# Side-chain replacements in a nanobody directed at a Sphingomonadaceae recombinase

The target is a recombinase from Sphingomonadaceae, or possibly one domain of it.

Target sequence: MPTAAVRRYWDWLPSVCVLCGGEAVIHHIMHVNYQRISKDDWLVAPLCPQHHNMGNDSVHALGGERPFLARHGVDLVHWSILNRHKYEIGR

Starting nanobody, numbered sequentially along the chain: DVQLVESGGGLVQPGGSLRLSCAASESIFSIYIMAWYRQGPGEQRELVAVIDSDGTAYYADSVKGRFTISRDNAKNMVYLLMSNLRPEDTAVYYCNRDESDPWGQGTQVTVSS

A model of the two together, with the target as the first chain:
């Protein structure tokens, strides 16, 4: 279960899909620097179900954030890091 | 993996200026966000400035208007220009990419009247 601090961060994030603007869920970043990582509640991006895991073009179906970037032009790793920093610096 | 080396710290009088440098061991700067943190005596490490790959910068309120973060991707360098320094800016300053890399030794800045 996410901590209260993590919940506040997720509430601060946009609630819409980074790619399409549809209603989103939290996607945990799967790979950083070519390595699979454990779930980190502070490395996340909002994606609708289609782009998260239900569509053929989803980050899960494509096998991670790098193929997703190649297919859609959207860098989820960069997005997640930028927003974590923006949240931290604005506190 | 990648090592970040901070330098440029020192002892300076209030109102003075310093330019900190952060050098990477490889060309890691081509793509990502870089940040400066500081940790004062008995304090937690705090984020003071962030620079995105396109040069867009963000600052903590405590340093806004006095500090300028910049980057030179060709040289794998990030800089922090600190002006109008005050005693409360005294800290060890660190650069980092995204906290997944090890922290360097930092560079000490001491602002003493």
């Amino acid at each position: 279960m996410p901590t209260a601090a993590v919940r506040r961060y997720w509430d601060w994030l946009p609630s819409v899909c980074v790619l399409c603007g549809g209603e989103a869920v939290i996607h945990h970043i799967m790979h950083v620097n070519y390595q699979r990582i454990s779930k980190d509640d502070w490395l996340v991006a909002p994606l609708c179900p289609q782009h998260h895991n239900m569509g053929n073009d989803s980050v899960h179906a494509l096998g991670g954030e790098r193929p997703f970037l190649a297919r859609h032009g959207v860098d989820l790793v960069h997005w997640s890091i930028l927003n974590r920093h923006k949240y931290e610096i604005g506190r | 993996d990648v090592q970040l080396v901070e330098s440029g710290g020192g002892l300076v009088q209030p109102g003075g200026s310093l330019r900190l440098s952060c050098a990477a061991s490889e060309s890691i700067f081509s793509i990502y966000i870089m940040a400066w943190y500081r940790q004062g005596p008995g304090e937690q490490r705090e984020l003071v400035a962030v620079i995105d790959s396109d040069g867009t910068a963000y600052y903590a309120d405590s340093v806004k208007g006095r500090f300028t973060i910049s980057r030179d991707n060709a040289k794998n360098m990030v800089y922090l220009l600190m002006s109008n320094l005050r005693p409360e800016d005294t800290a060890v300053y660190y650069c980092n990419r995204d906290e997944s890399d090890p922290w360097g030794q930092g560079t000490q800045v001491t602002v003493s009247s």

All structures and outcomes here are computational predictions, and none has been tested experimentally.

## The binder loops around target H78

With Y to R at position 32, I to A at position 33 and D to S at position 101, the binder is predicted to hold the target far less firmly than the starting design. In that design, I33 of CDR1 rests against the target's helical H78, I81 and L82, while binder Y32 and D101 make little contact. Alanine may leave this greasy patch uncovered, but the mutant cannot be placed reliably and the cause is not isolated.

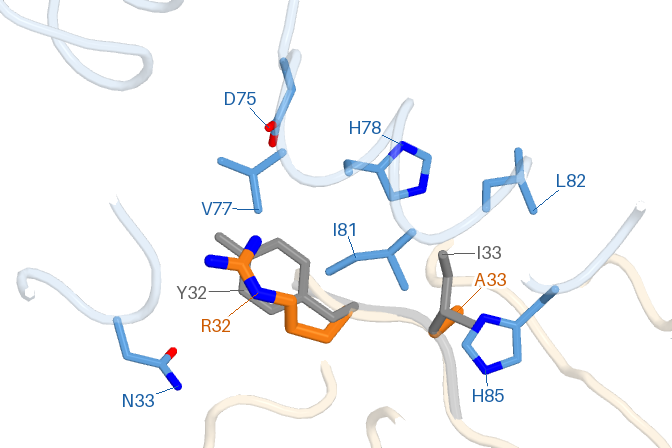
I to A at position 33 and Y to R at position 32, laid onto the earlier pose near target H78, I81 and L82, with old side chains gray, new ones orange and target residues blue. Here and below, any dashes link polar atoms that lie close in one sampled model; the discussion ignores those that don't recur across predictions.

Replacing D to E at position 52, R to Y at position 97 and D to E at position 101 is expected to weaken the complex greatly, and the starting design stays. Only D52, in CDR2, has substantial contacts, hydrogen bonding to target H78 and lying against L82. The longer glutamate may overshoot, although no dependable structure shows this.

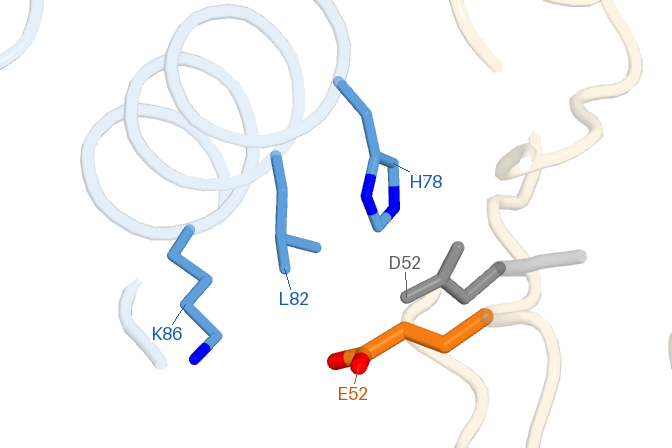
D to E at position 52, with target H78, L82 and K86.

For S to R at position 53, the binding outlook is likely positive. The CDR2 serine only grazes target H78, whereas arginine lies along that ring and forms a salt bridge with D75. Its length and charge appear to suit this site, and binder D98 also gains a salt bridge with target R84. This mutant becomes the best design so far.

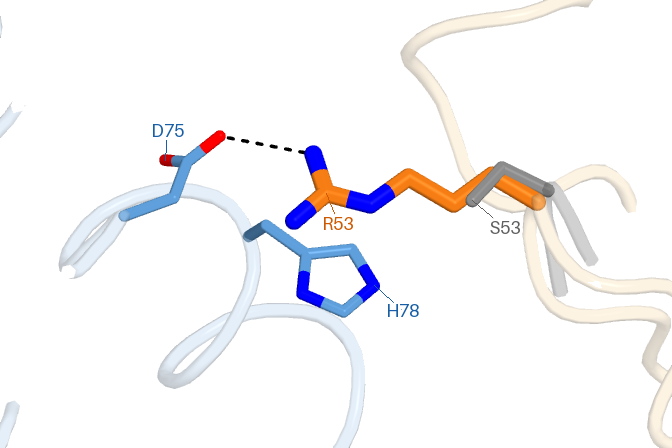
S to R at position 53, with target D75 and H78.

Introduced into this binder, S to H at position 27 is predicted to be roughly neutral for binding. Neither side chain makes steady contact with the target from this CDR1 position, and the replacement is not kept.

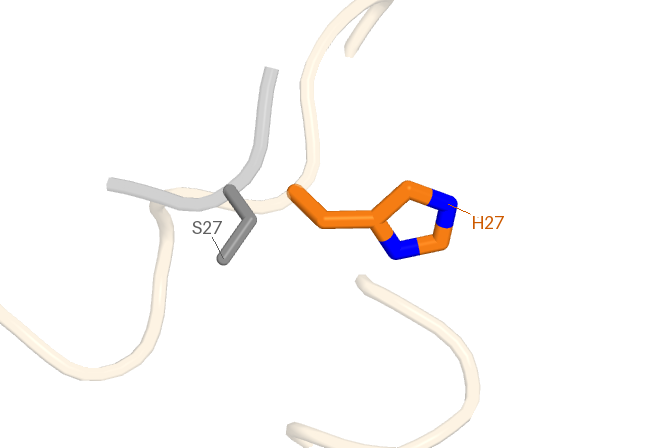
S to H at position 27, with no target residue close enough to be drawn.

## CDR2 and CDR3 along the target helix

With Y to E at position 32, R to K at position 53 and Y to H at position 58, the modelled hold on the target is much weaker, and the mutant is set aside. In the best design so far, binder Y32 hydrogen bonds to target N33, R53 pairs with target D75, and Y58 covers target K86 and I89. Lysine keeps the charge but shortens the reach, and histidine offers a smaller ring. No reliable arrangement emerges to separate these effects.

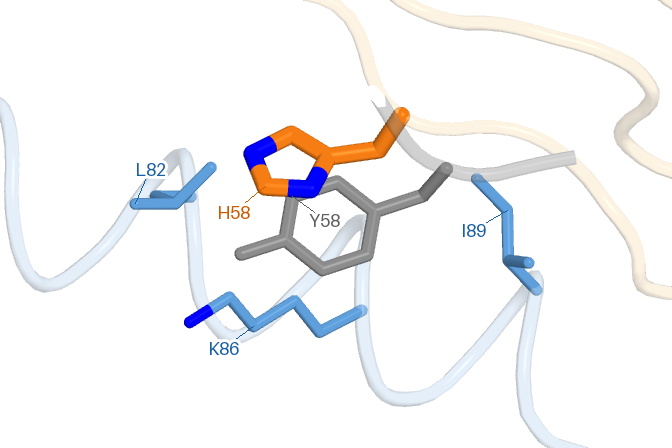
Y to H at position 58, with target L82, K86 and I89.

Together, Y to R at position 58, Y to D at position 59 and E to L at position 99 are expected to weaken the complex severely, so none is retained. Leucine removes a like-charge clash between binder E99 and target E88, but arginine could create another beside target K86. Binder Y59 only brushes target I89. The mutant's own contacts are uncertain.

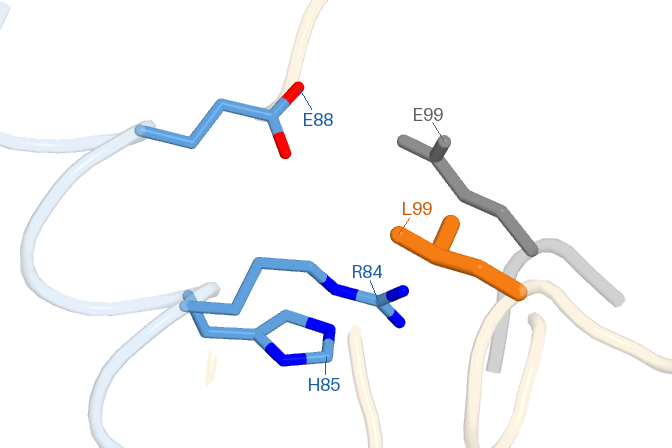
E to L at position 99, laid onto the earlier pose near target R84, H85 and E88.

For Y to L at position 32, Y to L at position 59 and D to K at position 98, the binding outlook is strongly negative, and the mutant is dropped. Leucine cannot make binder Y32's side-chain hydrogen bond to target N33, and lysine puts a positive charge where D98 pairs with target R84. Repulsion is plausible, though no trustworthy pose confirms it.

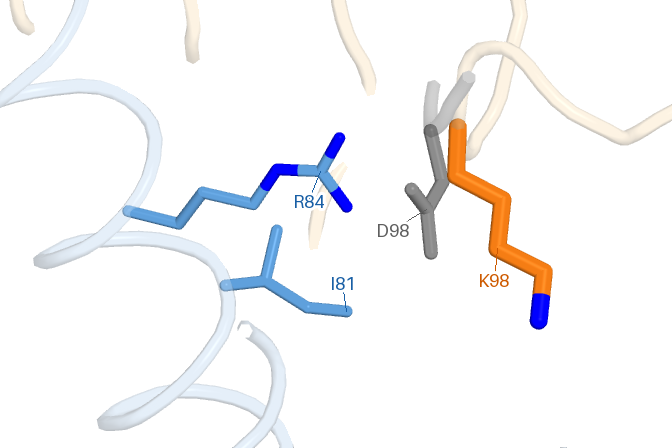
D to K at position 98, with target I81 and R84.

Introducing I to V at position 33, Y to F at position 58 and D to T at position 98 is a predicted setback for binding, and is not carried forward. Valine still meets target I81 and L82, exchanging H78 for H85, and phenylalanine preserves the contacts with target K86 and I89. Threonine touches target I81 but gives up the salt bridge to R84, which binder E99 takes over. These exchanges reveal no single cause.

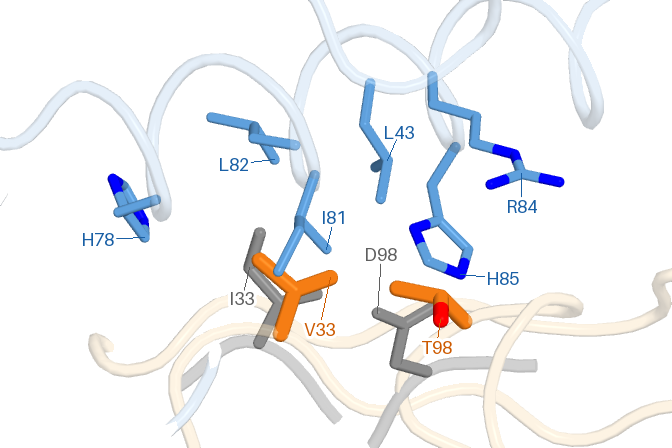
I to V at position 33 and D to T at position 98, with target H78, I81, L82, R84 and H85.

With R to Y at position 97, D to N at position 98 and E to R at position 99, the binder is predicted to grip more firmly, and this CDR3 mutant becomes the best design so far. R99 turns the repulsion from target E88 into a salt bridge. N98 trades its predecessor's salt bridge for side-chain and backbone hydrogen bonds with target R84, and rests against L43 and I81. Position 97 remains in light contact, while binder Y32 settles against target V77 and I81. Charge complementarity is an attractive explanation, but the replacements share the credit.

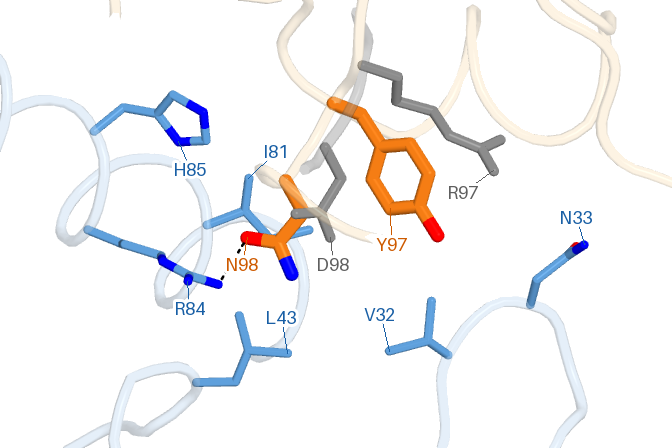
D to N at position 98 and R to Y at position 97, with target V32, L43, I81, R84 and H85.

On its own, Y to S at position 58 is expected to weaken the complex greatly, and tyrosine stays. The binder loses the ring that lies across target K86 and I89 and no longer adopts a well-defined pose. A broad aromatic surface probably matters here, consistent with phenylalanine preserving those contacts.

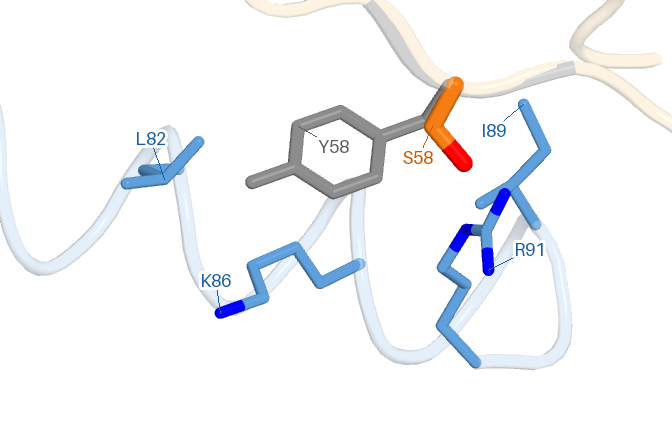
Y to S at position 58, laid onto the earlier pose near target K86, I89 and R91.

For Y to F at position 32, D to V at position 52 and Y to A at position 58, the binding outlook is very poor, and nothing is kept. The new side chains cannot supply binder Y32's hydrogen bond to the target N33 backbone or D52's to target H78. The mutant's placement is unresolved, but given the serine result, losing the ring at 58 could be enough.

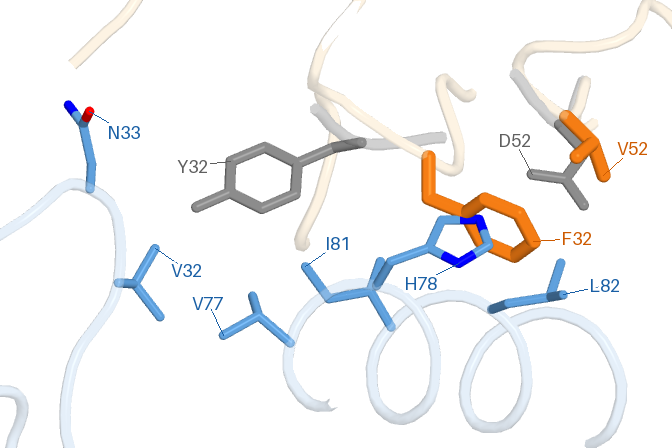
Y to F at position 32 and D to V at position 52, laid onto the earlier pose near target N33, H78, I81 and L82.

## CDR3 beside target R84

Introduced alone, N to L at position 98 is a large predicted setback for binding, leaving no credible pose, and is not kept. Leucine is similar in size to asparagine but cannot make its side-chain hydrogen bond with target R84. This suggests that a small polar group suits the site, despite the nearby target L43 and I81.

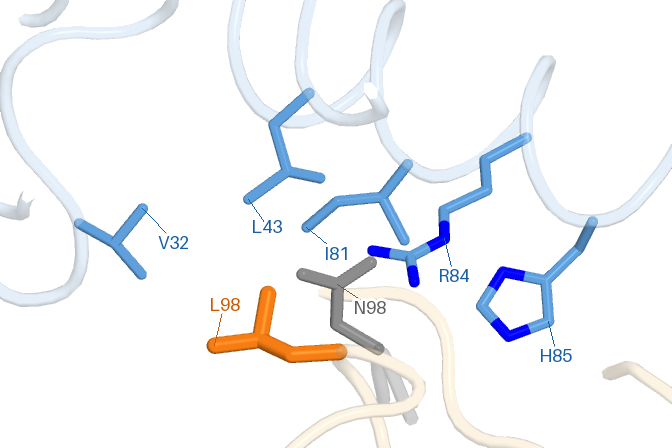
N to L at position 98, with target L43, I81 and R84.

With I to Y at position 31, N to L at position 98 and R to Y at position 99, the computed hold is weaker, and the best design so far stands. The binder adopts a different pose, giving up the CDR3 bonds to target R84 and E88. Binder L98 now meets target V32 and N33, while Y99 lies among target V32, I37 and L43 and hydrogen bonds to D40. Position 31 remains peripheral. The new contacts apparently do not repay those lost.

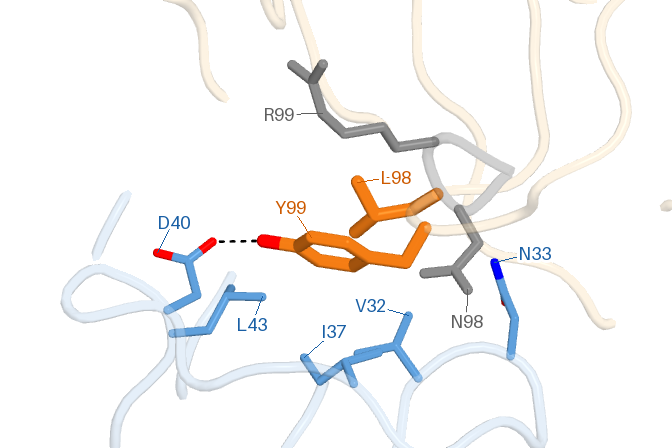
R to Y at position 99 and N to L at position 98, with the old binder laid onto the new pose near target V32, N33, I37, D40 and L43.

The combination of I to Y at position 31, R to S at position 53 and N to Y at position 98 is expected to weaken the complex sharply and is discarded. Binder I31 makes little contact, but serine undoes the favorable pairing with target D75, and tyrosine may crowd the site beside target R84. The pose is too uncertain to tell which matters more.

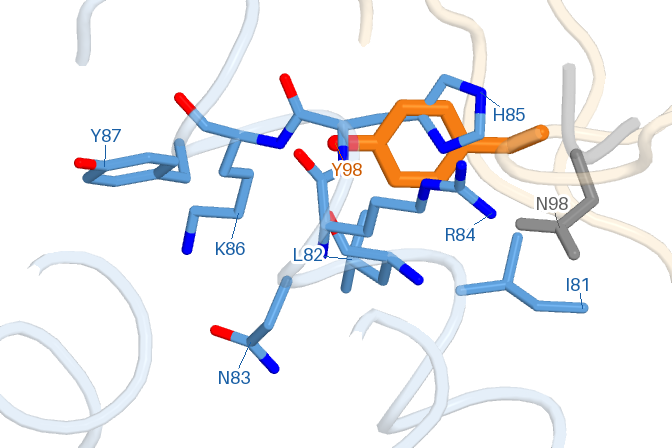
N to Y at position 98, laid onto the earlier pose near target I81, R84 and H85.

## CDR1 and CDR3 near target V32, N33 and I81

For S to H at position 27, Y to G at position 32 and I to V at position 33, the binding outlook is likely positive, and the mutant becomes the best design so far. Binder H27 now lies against target N33, and valine keeps isoleucine's contacts with target I81, L82 and H85. Glycine surrenders the tyrosine's hydrogen bond and packing, binder N98 leaves target I81, and R99 approaches the like-charged target R84. The contacts therefore explain the gain poorly. Glycine may let CDR1 rearrange, since histidine alone made no steady contact earlier.

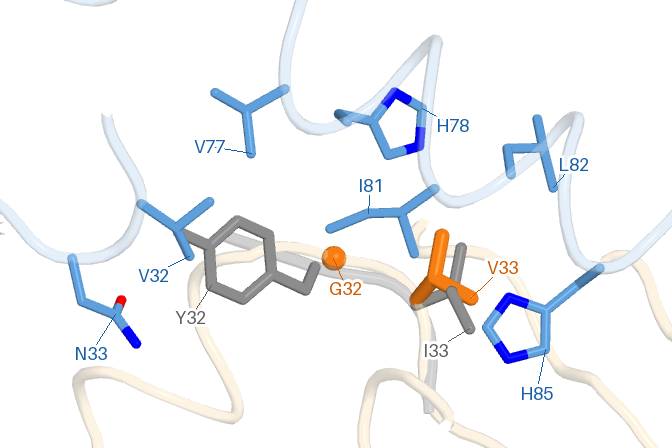
I to V at position 33 and Y to G at position 32, with target N33, V77, H78, I81, L82 and H85.

Introducing H to S at position 27, Y to R at position 97 and N to Y at position 98 is a major predicted setback for binding, and is not adopted. Serine loses the contact with target N33. Arginine hydrogen bonds with target N33 and H85 but abandons Y97's packing against target V32 and I81. Binder Y98 reaches target I81, whereas N98 by now only skims its neighbors. The new hydrogen bonds seem a poor exchange for the lost packing, though no replacement is isolated.

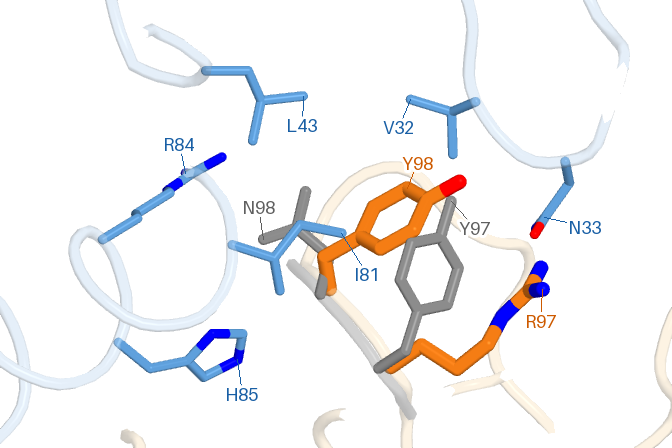
N to Y at position 98 and Y to R at position 97, with target V32, N33, I81, R84 and H85.

With V to W at position 33, the binder is predicted to hold the target far less firmly, and valine stays. Valine fits against target I81, L82 and H85, whereas the mutant finds no convincing position. The indole ring is probably too bulky for this site.

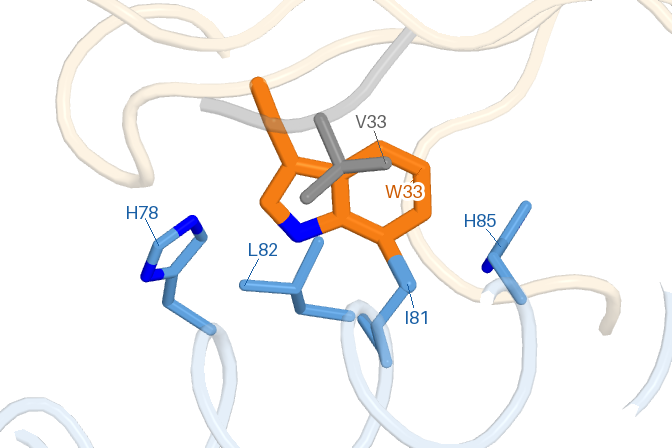
V to W at position 33, with target H78, I81, L82 and H85.

## The interface as a whole

The best design overall carries H27, G32, V33, R53, Y97, N98 and R99. Its interface is modelled with confidence, and it is predicted to bind far better than the starting design.

Final sequence: DVQLVESGGGLVQPGGSLRLSCAASEHIFSIGVMAWYRQGPGEQRELVAVIDRDGTAYYADSVKGRFTISRDNAKNMVYLLMSNLRPEDTAVYYCNYNRSDPWGQGTQVTVSS

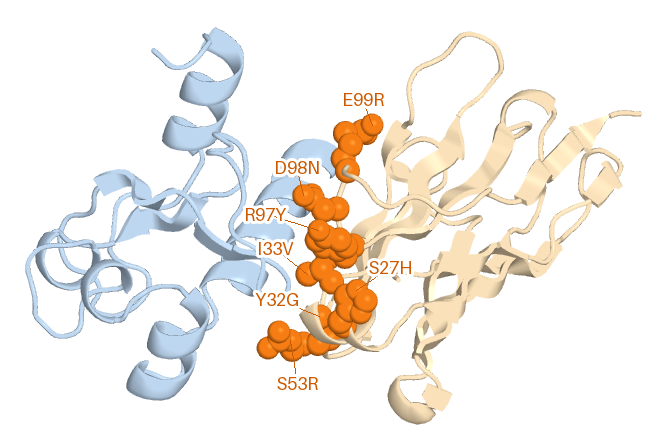
The final complex, with the target pale blue, the binder pale orange and side chains that differ from the start as orange spheres.

The predictions favor a binder that covers the target helix from H78 to I89. They favor a modest branched side chain at binder position 33 against target I81 and L82, and an aromatic ring at 58 over target K86 and I89. Binder D52 hydrogen bonds to target H78, while Y37, L47 and V50, never varied, surround target H85. Arginines at 53 and 99 complement target D75 and E88, although only the first is tested alone. Binder Y97, H27 and G32 are supported only in combination, and asparagine is the preferred residue at 98 even though its final contacts are light.

The predictions argue against tryptophan at 33, small side chains at 58, and leucine or, less certainly, tyrosine at 98.